User: The target is small ubiquitin-related modifier 1 (SUMO1): MSDQEAKPSTEDLGDKKEGEYIKLKVIGQDSSEIHFKVKMTTHLKKLKESYCQRQGVPMNSLRFLFEGQRIADNHTPKELGMEEEDVIEVYQEQTGGHSTV

The starting binder is a nanobody: QLQLQESGPGLVKPSETLSLTCTVSGGSVINSTYYLGWIRQPPGKGLEWIGDILDWGLVVYNPSLENRVTISVDTSKNQFSLKLSSVTAADTAVYYCARINWIGRFIYEIGVRGQGTLVTVSS

Co-folded model of the target and the binder:
């Protein structure tokens, strides 16, 4: 994938300066689902913020996972190796790693 | 002051693609902290959100239209566009480009919007 796409990738014809976009499916445990078309170089903080705004919940109330790993604010789809139609799973932060005893 | 203006054909045949462009002035389609998007109002009905873009790097569509809709941006012309494929008479509506403010639980407010353009789907 990567070596072939790197060499012949002059598919952007004309004056487009945007990077490549992919569709990511953001799926919550409460049956919410939002599909984001995201530029490969966009910090995923924007996706996390947008999801929370549309859901009406605070940013720190949710955790976002890609292939089981938490997505940090400064991660990009490119850094995480995300591809078209990849899934981001959303979970509540209700269960921490520690007891409240 | 942010200003938005729609342009595109007012008549589209069934099964074809509806295509509209929004020209943005007094603001930018990039580096924005606001959502720019498309809404429509079928005759005699309420407003329906179609989709939006936040800072040319994040696009979200209404799930009921997702398989037929494309929103894209042209940063060199400070424009964003709507394409809606396979149209039917049910897609006849007044189409607006707008600044959209999401306030939670899938509730939004329309800030600035264009004048609106009627698109009729008719054979």

How does it sit on the target?

Advisor: Its CDR2 loop lies along a target strand, with Val59 pairing backbones with target Lys37. Binder Leu58 and Val60 cover a hydrophobic patch around target Phe36, while Tyr35, Asp52 and CDR3 gather around Arg54 on the target's helix. Numbering runs sequentially along each chain, without an antibody scheme. All structures and binding outcomes here are computed rather than measured.

User: Trp102 in CDR3 rests against target Arg54. Does the mutant with tyrosine in its place gain or lose predicted affinity?

Advisor: It loses predicted affinity, so the start remains the working design. Tyrosine keeps the contact and adds a hydrogen bond to Arg54, while binder Val60 slips off target Ile34. An extra hydrogen bond does not guarantee a gain.

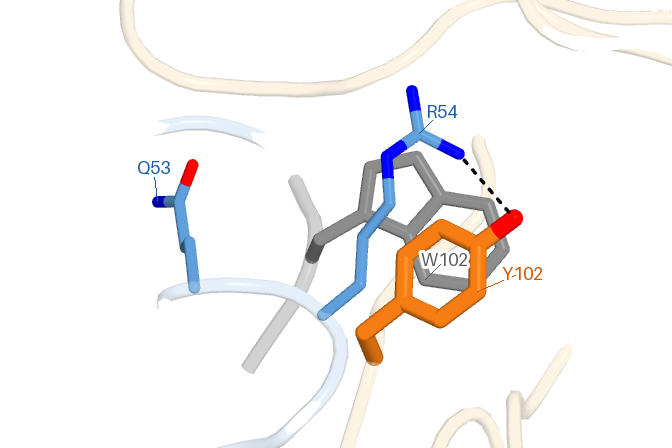
Tyrosine in place of Trp102, with the old side chain gray, the new one orange, and target Gln53 and Arg54 blue. These views use one predicted model apiece and draw its polar contacts as dashes; the text follows the consensus of the predictions, so the two can differ.

User: Val59 holds target Lys37 through its backbone. Is isoleucine in its place predicted to bind more strongly?

Advisor: Yes, far more strongly in the model, and this becomes the working design. Isoleucine keeps the backbone bond and reaches target Tyr21, though binder Asp55 loses its packing against target Lys46. The longer side chain probably buries more nonpolar surface against the ring.

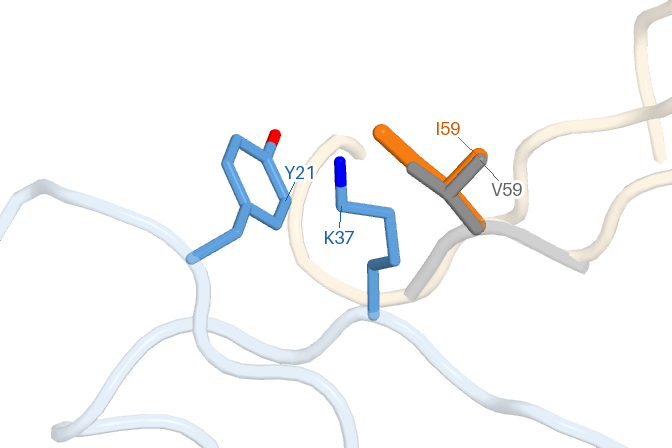
Isoleucine in place of Val59, beside target Tyr21 and Lys37.

User: Tyr35 in CDR1 hydrogen-bonds to target Ser50 and Gln53 and touches Arg54, while Tyr61 in CDR2 leans on target Lys37. What's the computed verdict on lysine in place of Tyr35 with glutamine in place of Tyr61?

Advisor: Unfavorable: much weaker predicted binding. Lys35 only grazes Gln53, and binder Asp55 loses a salt bridge to target Lys46, although Gln61 hydrogen-bonds to target His35 and Lys37. Losing Tyr35's hold on the helix is a plausible cause, but the swaps come together.

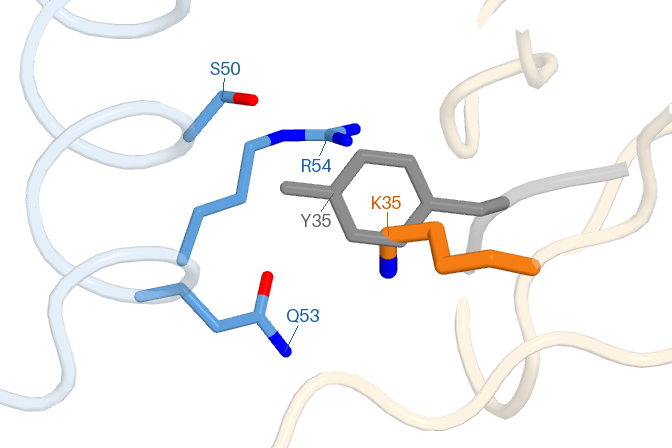
Lysine in place of Tyr35, near target Ser50, Gln53 and Arg54.

User: In CDR2, Trp56 contacts target Tyr21 and Lys39, and Leu58 nestles among target Phe36, Val38 and Leu47. Is serine in place of Trp56 with phenylalanine in place of Leu58 a neutral change?

Advisor: No, it's predicted to be very detrimental. Ser56 loses both contacts. Phe58 keeps Val38 and Leu47 but trades Phe36 for target Thr42 and Lys46. The ring may fit the leucine's hollow poorly, though neither swap can be blamed alone.

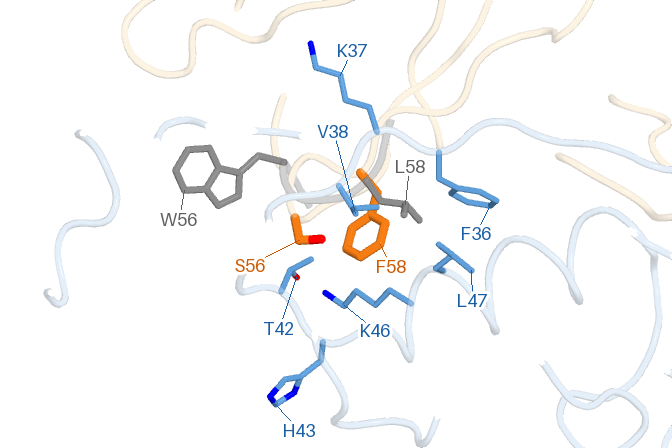
Phenylalanine in place of Leu58 and serine in place of Trp56, with target Phe36, Val38, Thr42, Lys46 and Leu47.

User: Ile59 lies against target Tyr21. Tell me whether aspartate in its place gains or loses modelled affinity.

Advisor: It loses a great deal in the model. Aspartate keeps the backbone bond and touches target Lys37, but leaves Tyr21. Even beside a lysine, this position seems to prefer a hydrophobic side chain to an acid.

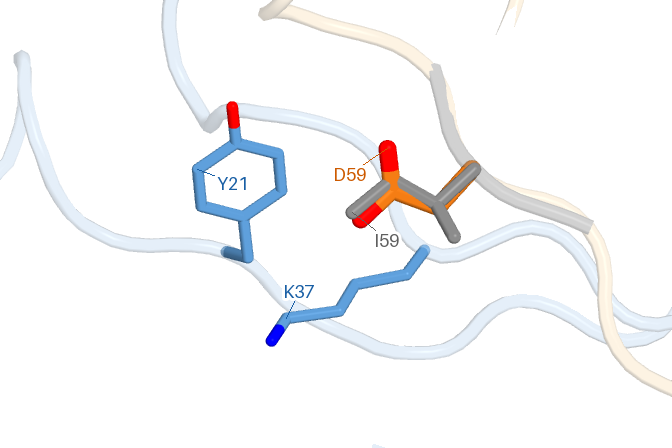
Aspartate in place of Ile59, beside target Tyr21 and Lys37.

User: Asp55 in CDR2 forms a salt bridge with target Lys46. Is asparagine in its place predicted to bind more strongly?

Advisor: No, it is expected to bind more weakly. Asparagine hardly reaches the lysine. Since it is about the size of aspartate, the missing charge is the likely reason.

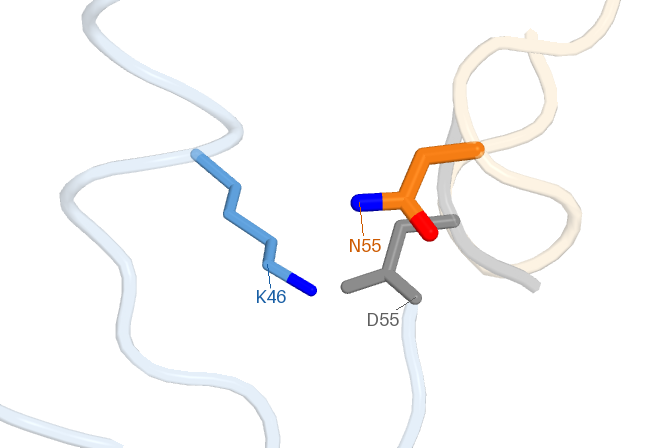
Asparagine in place of Asp55, near target Lys46.

User: Tyr35 holds target Ser50, Gln53 and Arg54, while Gly104 in CDR3 skims the end of that helix. What's the verdict on histidine in place of Tyr35 with alanine in place of Gly104?

Advisor: Strongly unfavorable in the prediction. The mutant cannot be placed reliably on the target, so there are no contacts to interpret. Both mutants lacking Tyr35 fare badly, which suggests it matters, but each carries a second swap.

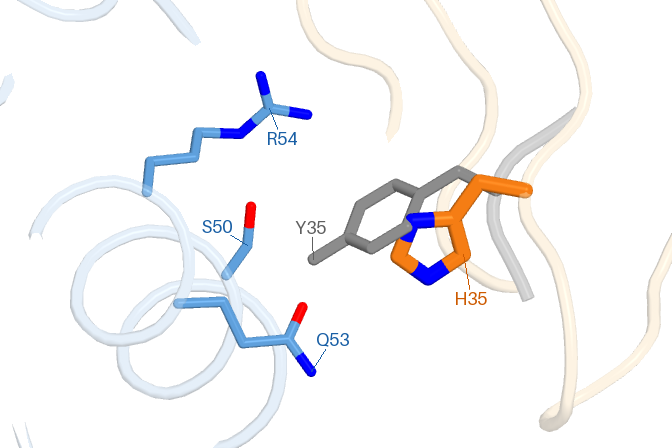
Histidine in place of Tyr35, with target Ser50, Gln53 and Arg54.

User: With Ile59 present, Trp102 still rests on target Arg54. Is tyrosine in its place neutral in this setting?

Advisor: No, predicted binding weakens again. Tyrosine once more touches Arg54 and hydrogen-bonds to it, this time with nothing lost elsewhere. The contacts don't explain the drop.

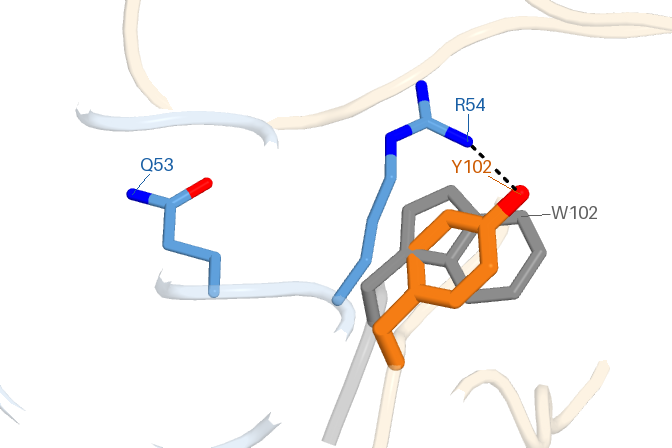
Tyrosine in place of Trp102, beside target Gln53 and Arg54.

User: Trp56 lies on target Lys39 and has a backbone hydrogen bond to Tyr21, while Ile107 in CDR3 makes no lasting contact. Does glycine in place of each gain or lose predicted affinity?

Advisor: It gains predicted affinity, and both swaps join the working design. Gly56 keeps the Tyr21 bond, binder Asp55 settles against target Lys46, and Gly104 pairs backbones with target Gln53, while binder Arg105 and Phe106 lose contacts. Added flexibility may let the loops reseat, but neither glycine can take the credit alone.

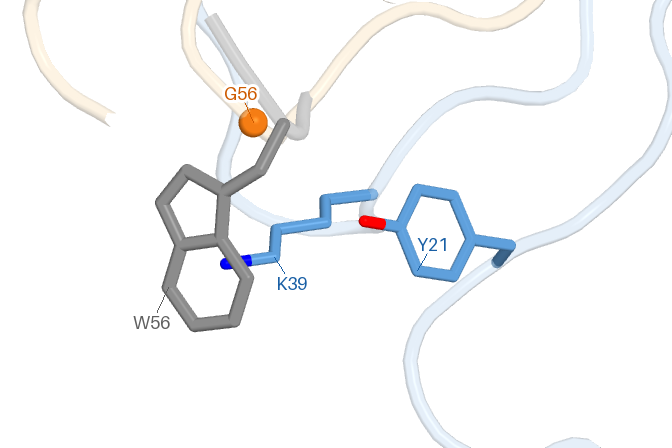
Glycine in place of Trp56, near target Tyr21 and Lys39.

User: Arg105 in CDR3 now just brushes target Arg54, Gln55 and Gly56. Is phenylalanine in its place predicted to bind more strongly?

Advisor: No, modelled binding is weaker. Yet Phe105 makes backbone hydrogen bonds with Arg54 and Gln55, and binder Phe106 regains target Ile34 and Arg54. These added contacts leave the result unexplained.

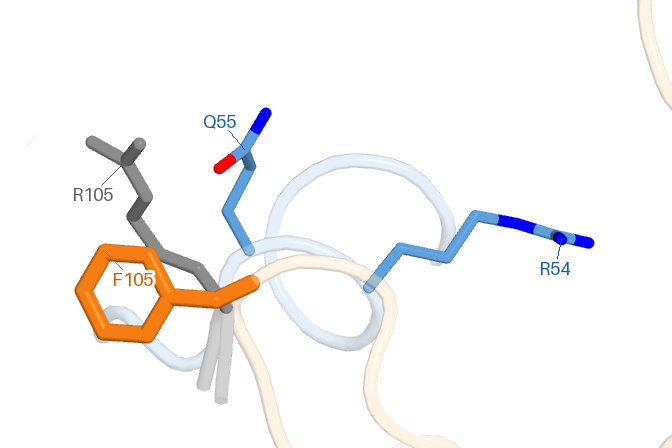
Phenylalanine in place of Arg105, beside target Arg54 and Gln55.

User: Gly57 in CDR2 hydrogen-bonds through its backbone to target Lys39 and Thr42. What's the verdict on glutamate in its place?

Advisor: Favorable: stronger predicted binding, so Glu57 enters the working design. It gives up the Thr42 bond, keeps the one to Lys39, and forms a salt bridge with target Lys46. A second acid, alongside binder Asp55, probably complements that lysine's positive charge.

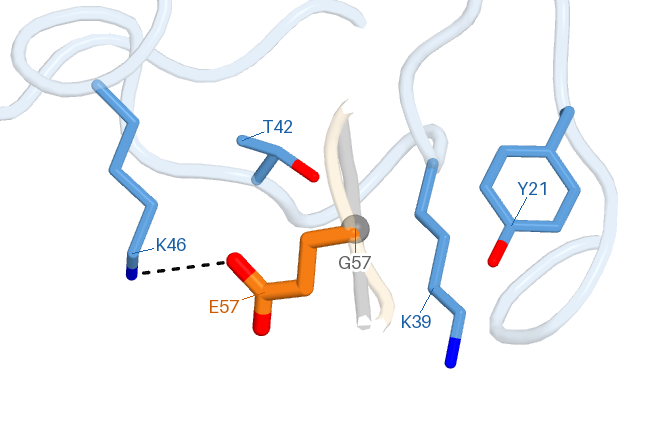
Glutamate in place of Gly57, with target Tyr21, Lys39, Thr42 and Lys46.

User: Tyr61 leans on target Lys37. Is glycine in its place a neutral change?

Advisor: Yes, about neutral in the prediction, and the working design keeps Tyr61. Glycine makes no steady contact, so the ring seems to contribute little. That points toward position 35 in the earlier Lys35 and Gln61 mutant, without proving it.

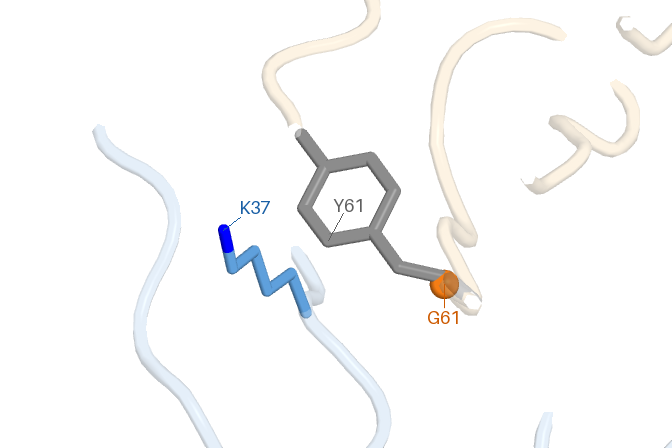
Glycine in place of Tyr61, near target Lys37.

User: Asp52 in CDR2 forms a salt bridge with target Arg54, and Leu58 sits among target Phe36, Val38 and Leu47. Does serine in place of Asp52 with alanine in place of Leu58 gain or lose computed affinity?

Advisor: Computed affinity falls sharply, and no dependable bound arrangement emerges. Removing a charge pair and shrinking a hydrophobic anchor could each be costly, and this mutant cannot separate them.

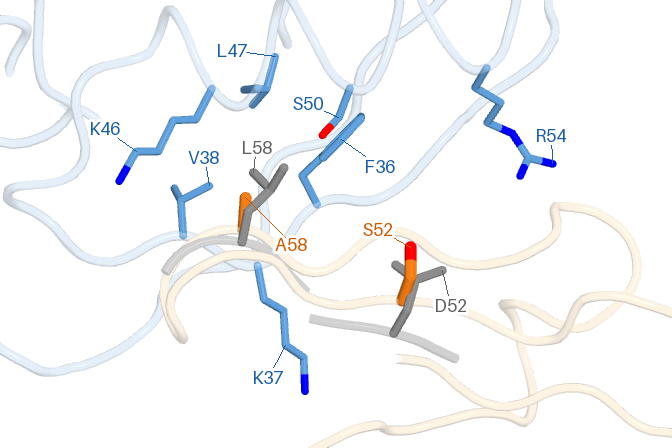
Alanine in place of Leu58 and serine in place of Asp52, with target Phe36, Val38, Leu47 and Arg54.

User: Val60 in CDR2 touches target Ile34, Phe36 and Arg54. Is alanine in its place predicted to bind more strongly?

Advisor: No, it is predicted to bind far more weakly. Alanine still meets Ile34 and Phe36 but misses Arg54. Binder Glu57 also loses its backbone bond to target Lys39, Leu58 leaves target Val38, and framework Glu66 loses its salt bridge with target Lys23. Valine's bulk probably fills the space between strand and helix and keeps its neighbors seated.

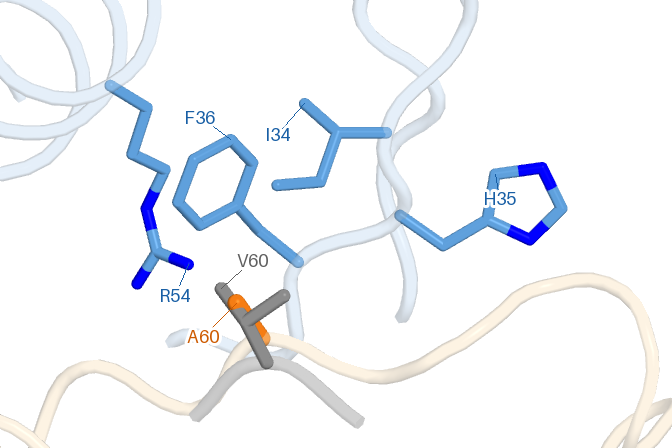
Alanine in place of Val60, with target Ile34, His35, Phe36 and Arg54.

User: Glu57 pairs with target Lys39 by backbone and with Lys46 by charge. What's the verdict on phenylalanine in its place?

Advisor: Unfavorable: much weaker predicted binding. The ring lies against target Lys39 and Thr42, but both original interactions disappear, as does binder Asp55's salt bridge to Lys46. A bulky, uncharged group seems to disrupt the whole acidic cluster.

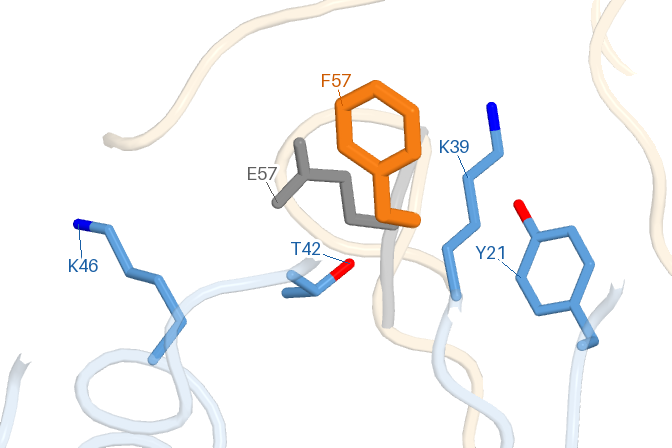
Phenylalanine in place of Glu57, with target Tyr21, Lys39, Thr42 and Lys46.

User: Arg105 only grazes target Gln55 and Gly56. Is threonine in its place neutral?

Advisor: Yes, predicted binding is about the same, and Arg105 stays. Threonine adds a backbone hydrogen bond with target Arg54 to no clear benefit. The arginine's charge appears dispensable, though the phenylalanine mutant suggests that not every replacement suits.

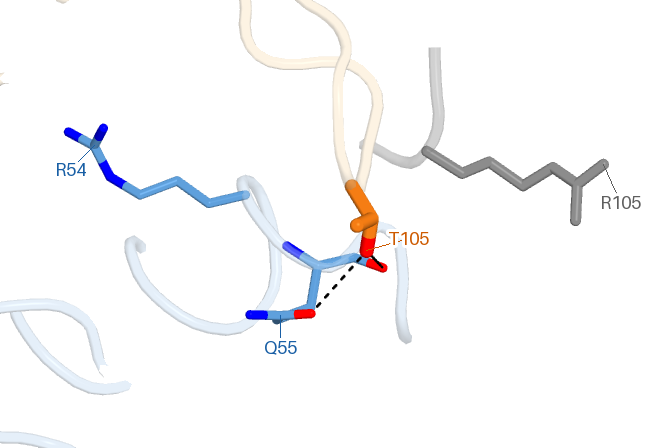
Threonine in place of Arg105, beside target Arg54 and Gln55.

User: Trp102 now covers target Gln53 and Arg54. Tell me whether glycine in its place gains or loses predicted affinity.

Advisor: Neither; predicted affinity is essentially unchanged, and Trp102 stays. Glycine has no stable contact and some contacts elsewhere lapse, but binder Ile103 moves against Arg54. That may compensate for the missing ring, a shift seen in neither tyrosine mutant, although the surrounding sequence also differs.

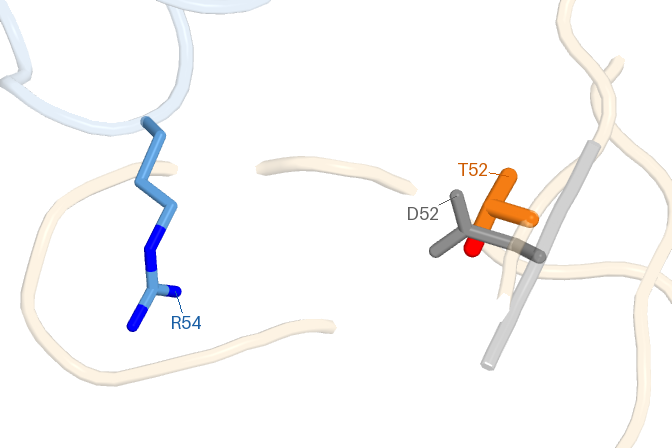
Threonine in place of Asp52, near target Arg54.

User: Which design ranks highest?

Advisor: Before that can be settled, one comparison needs its own account: threonine in place of Asp52, the residue that forms a salt bridge with target Arg54. It precedes the Gly102 mutant in the series and starts from the same working design. Predicted binding is far weaker, with no reliable placement on the target, so Asp52 stays. This swap isolates position 52 and suggests that its charge pairing is central, though threonine's branched shape could also fit poorly. Arg54 thus seems to need the acid much more than the ring of Trp102.

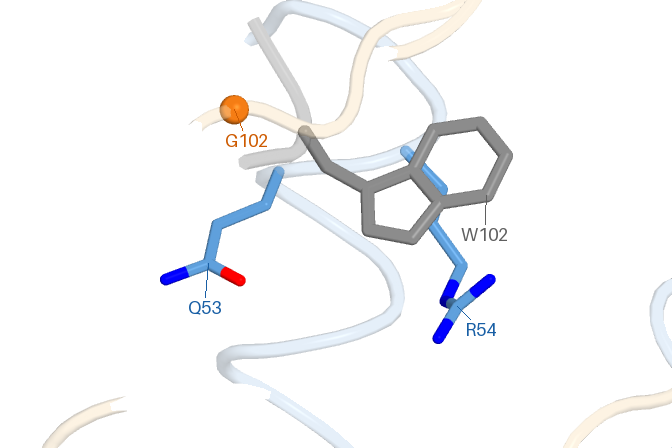
Glycine in place of Trp102, near target Gln53 and Arg54.

User: So which is best overall, and what does this target want from a binder?

Advisor: The best carries Gly56, Glu57, Ile59 and Gly107, and is predicted to bind far more strongly than the start: QLQLQESGPGLVKPSETLSLTCTVSGGSVINSTYYLGWIRQPPGKGLEWIGDILDGELIVYNPSLENRVTISVDTSKNQFSLKLSSVTAADTAVYYCARINWIGRFGYEIGVRGQGTLVTVSS

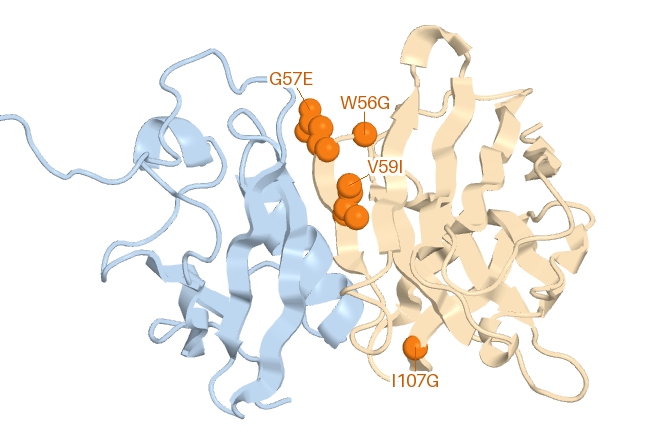
The whole final complex, with the target pale blue, the binder pale orange, and side chains that differ from the start as orange spheres.

The predictions favor a CDR2 that pairs backbones with target Lys37 and Lys39 and presents medium-sized aliphatic side chains: Leu58 against target Phe36, Val38 and Leu47, Ile59 against Tyr21, and Val60 among Ile34, Phe36 and Arg54. Around that core they favor acids facing the target's bases, with Asp52 for Arg54, and Asp55 and Glu57 for Lys46. Tyr35 on the target's helix also looks worth keeping, though the evidence for it and for Leu58 comes from paired swaps.

Glycines at binder positions 56 and 107 are favored together, while positions 61 and 102 each tolerate glycine and 105 tolerates threonine. The predictions disfavor removing those acids, putting aspartate at 59, shrinking Val60, placing phenylalanine at 57 or 105, and placing tyrosine at 102.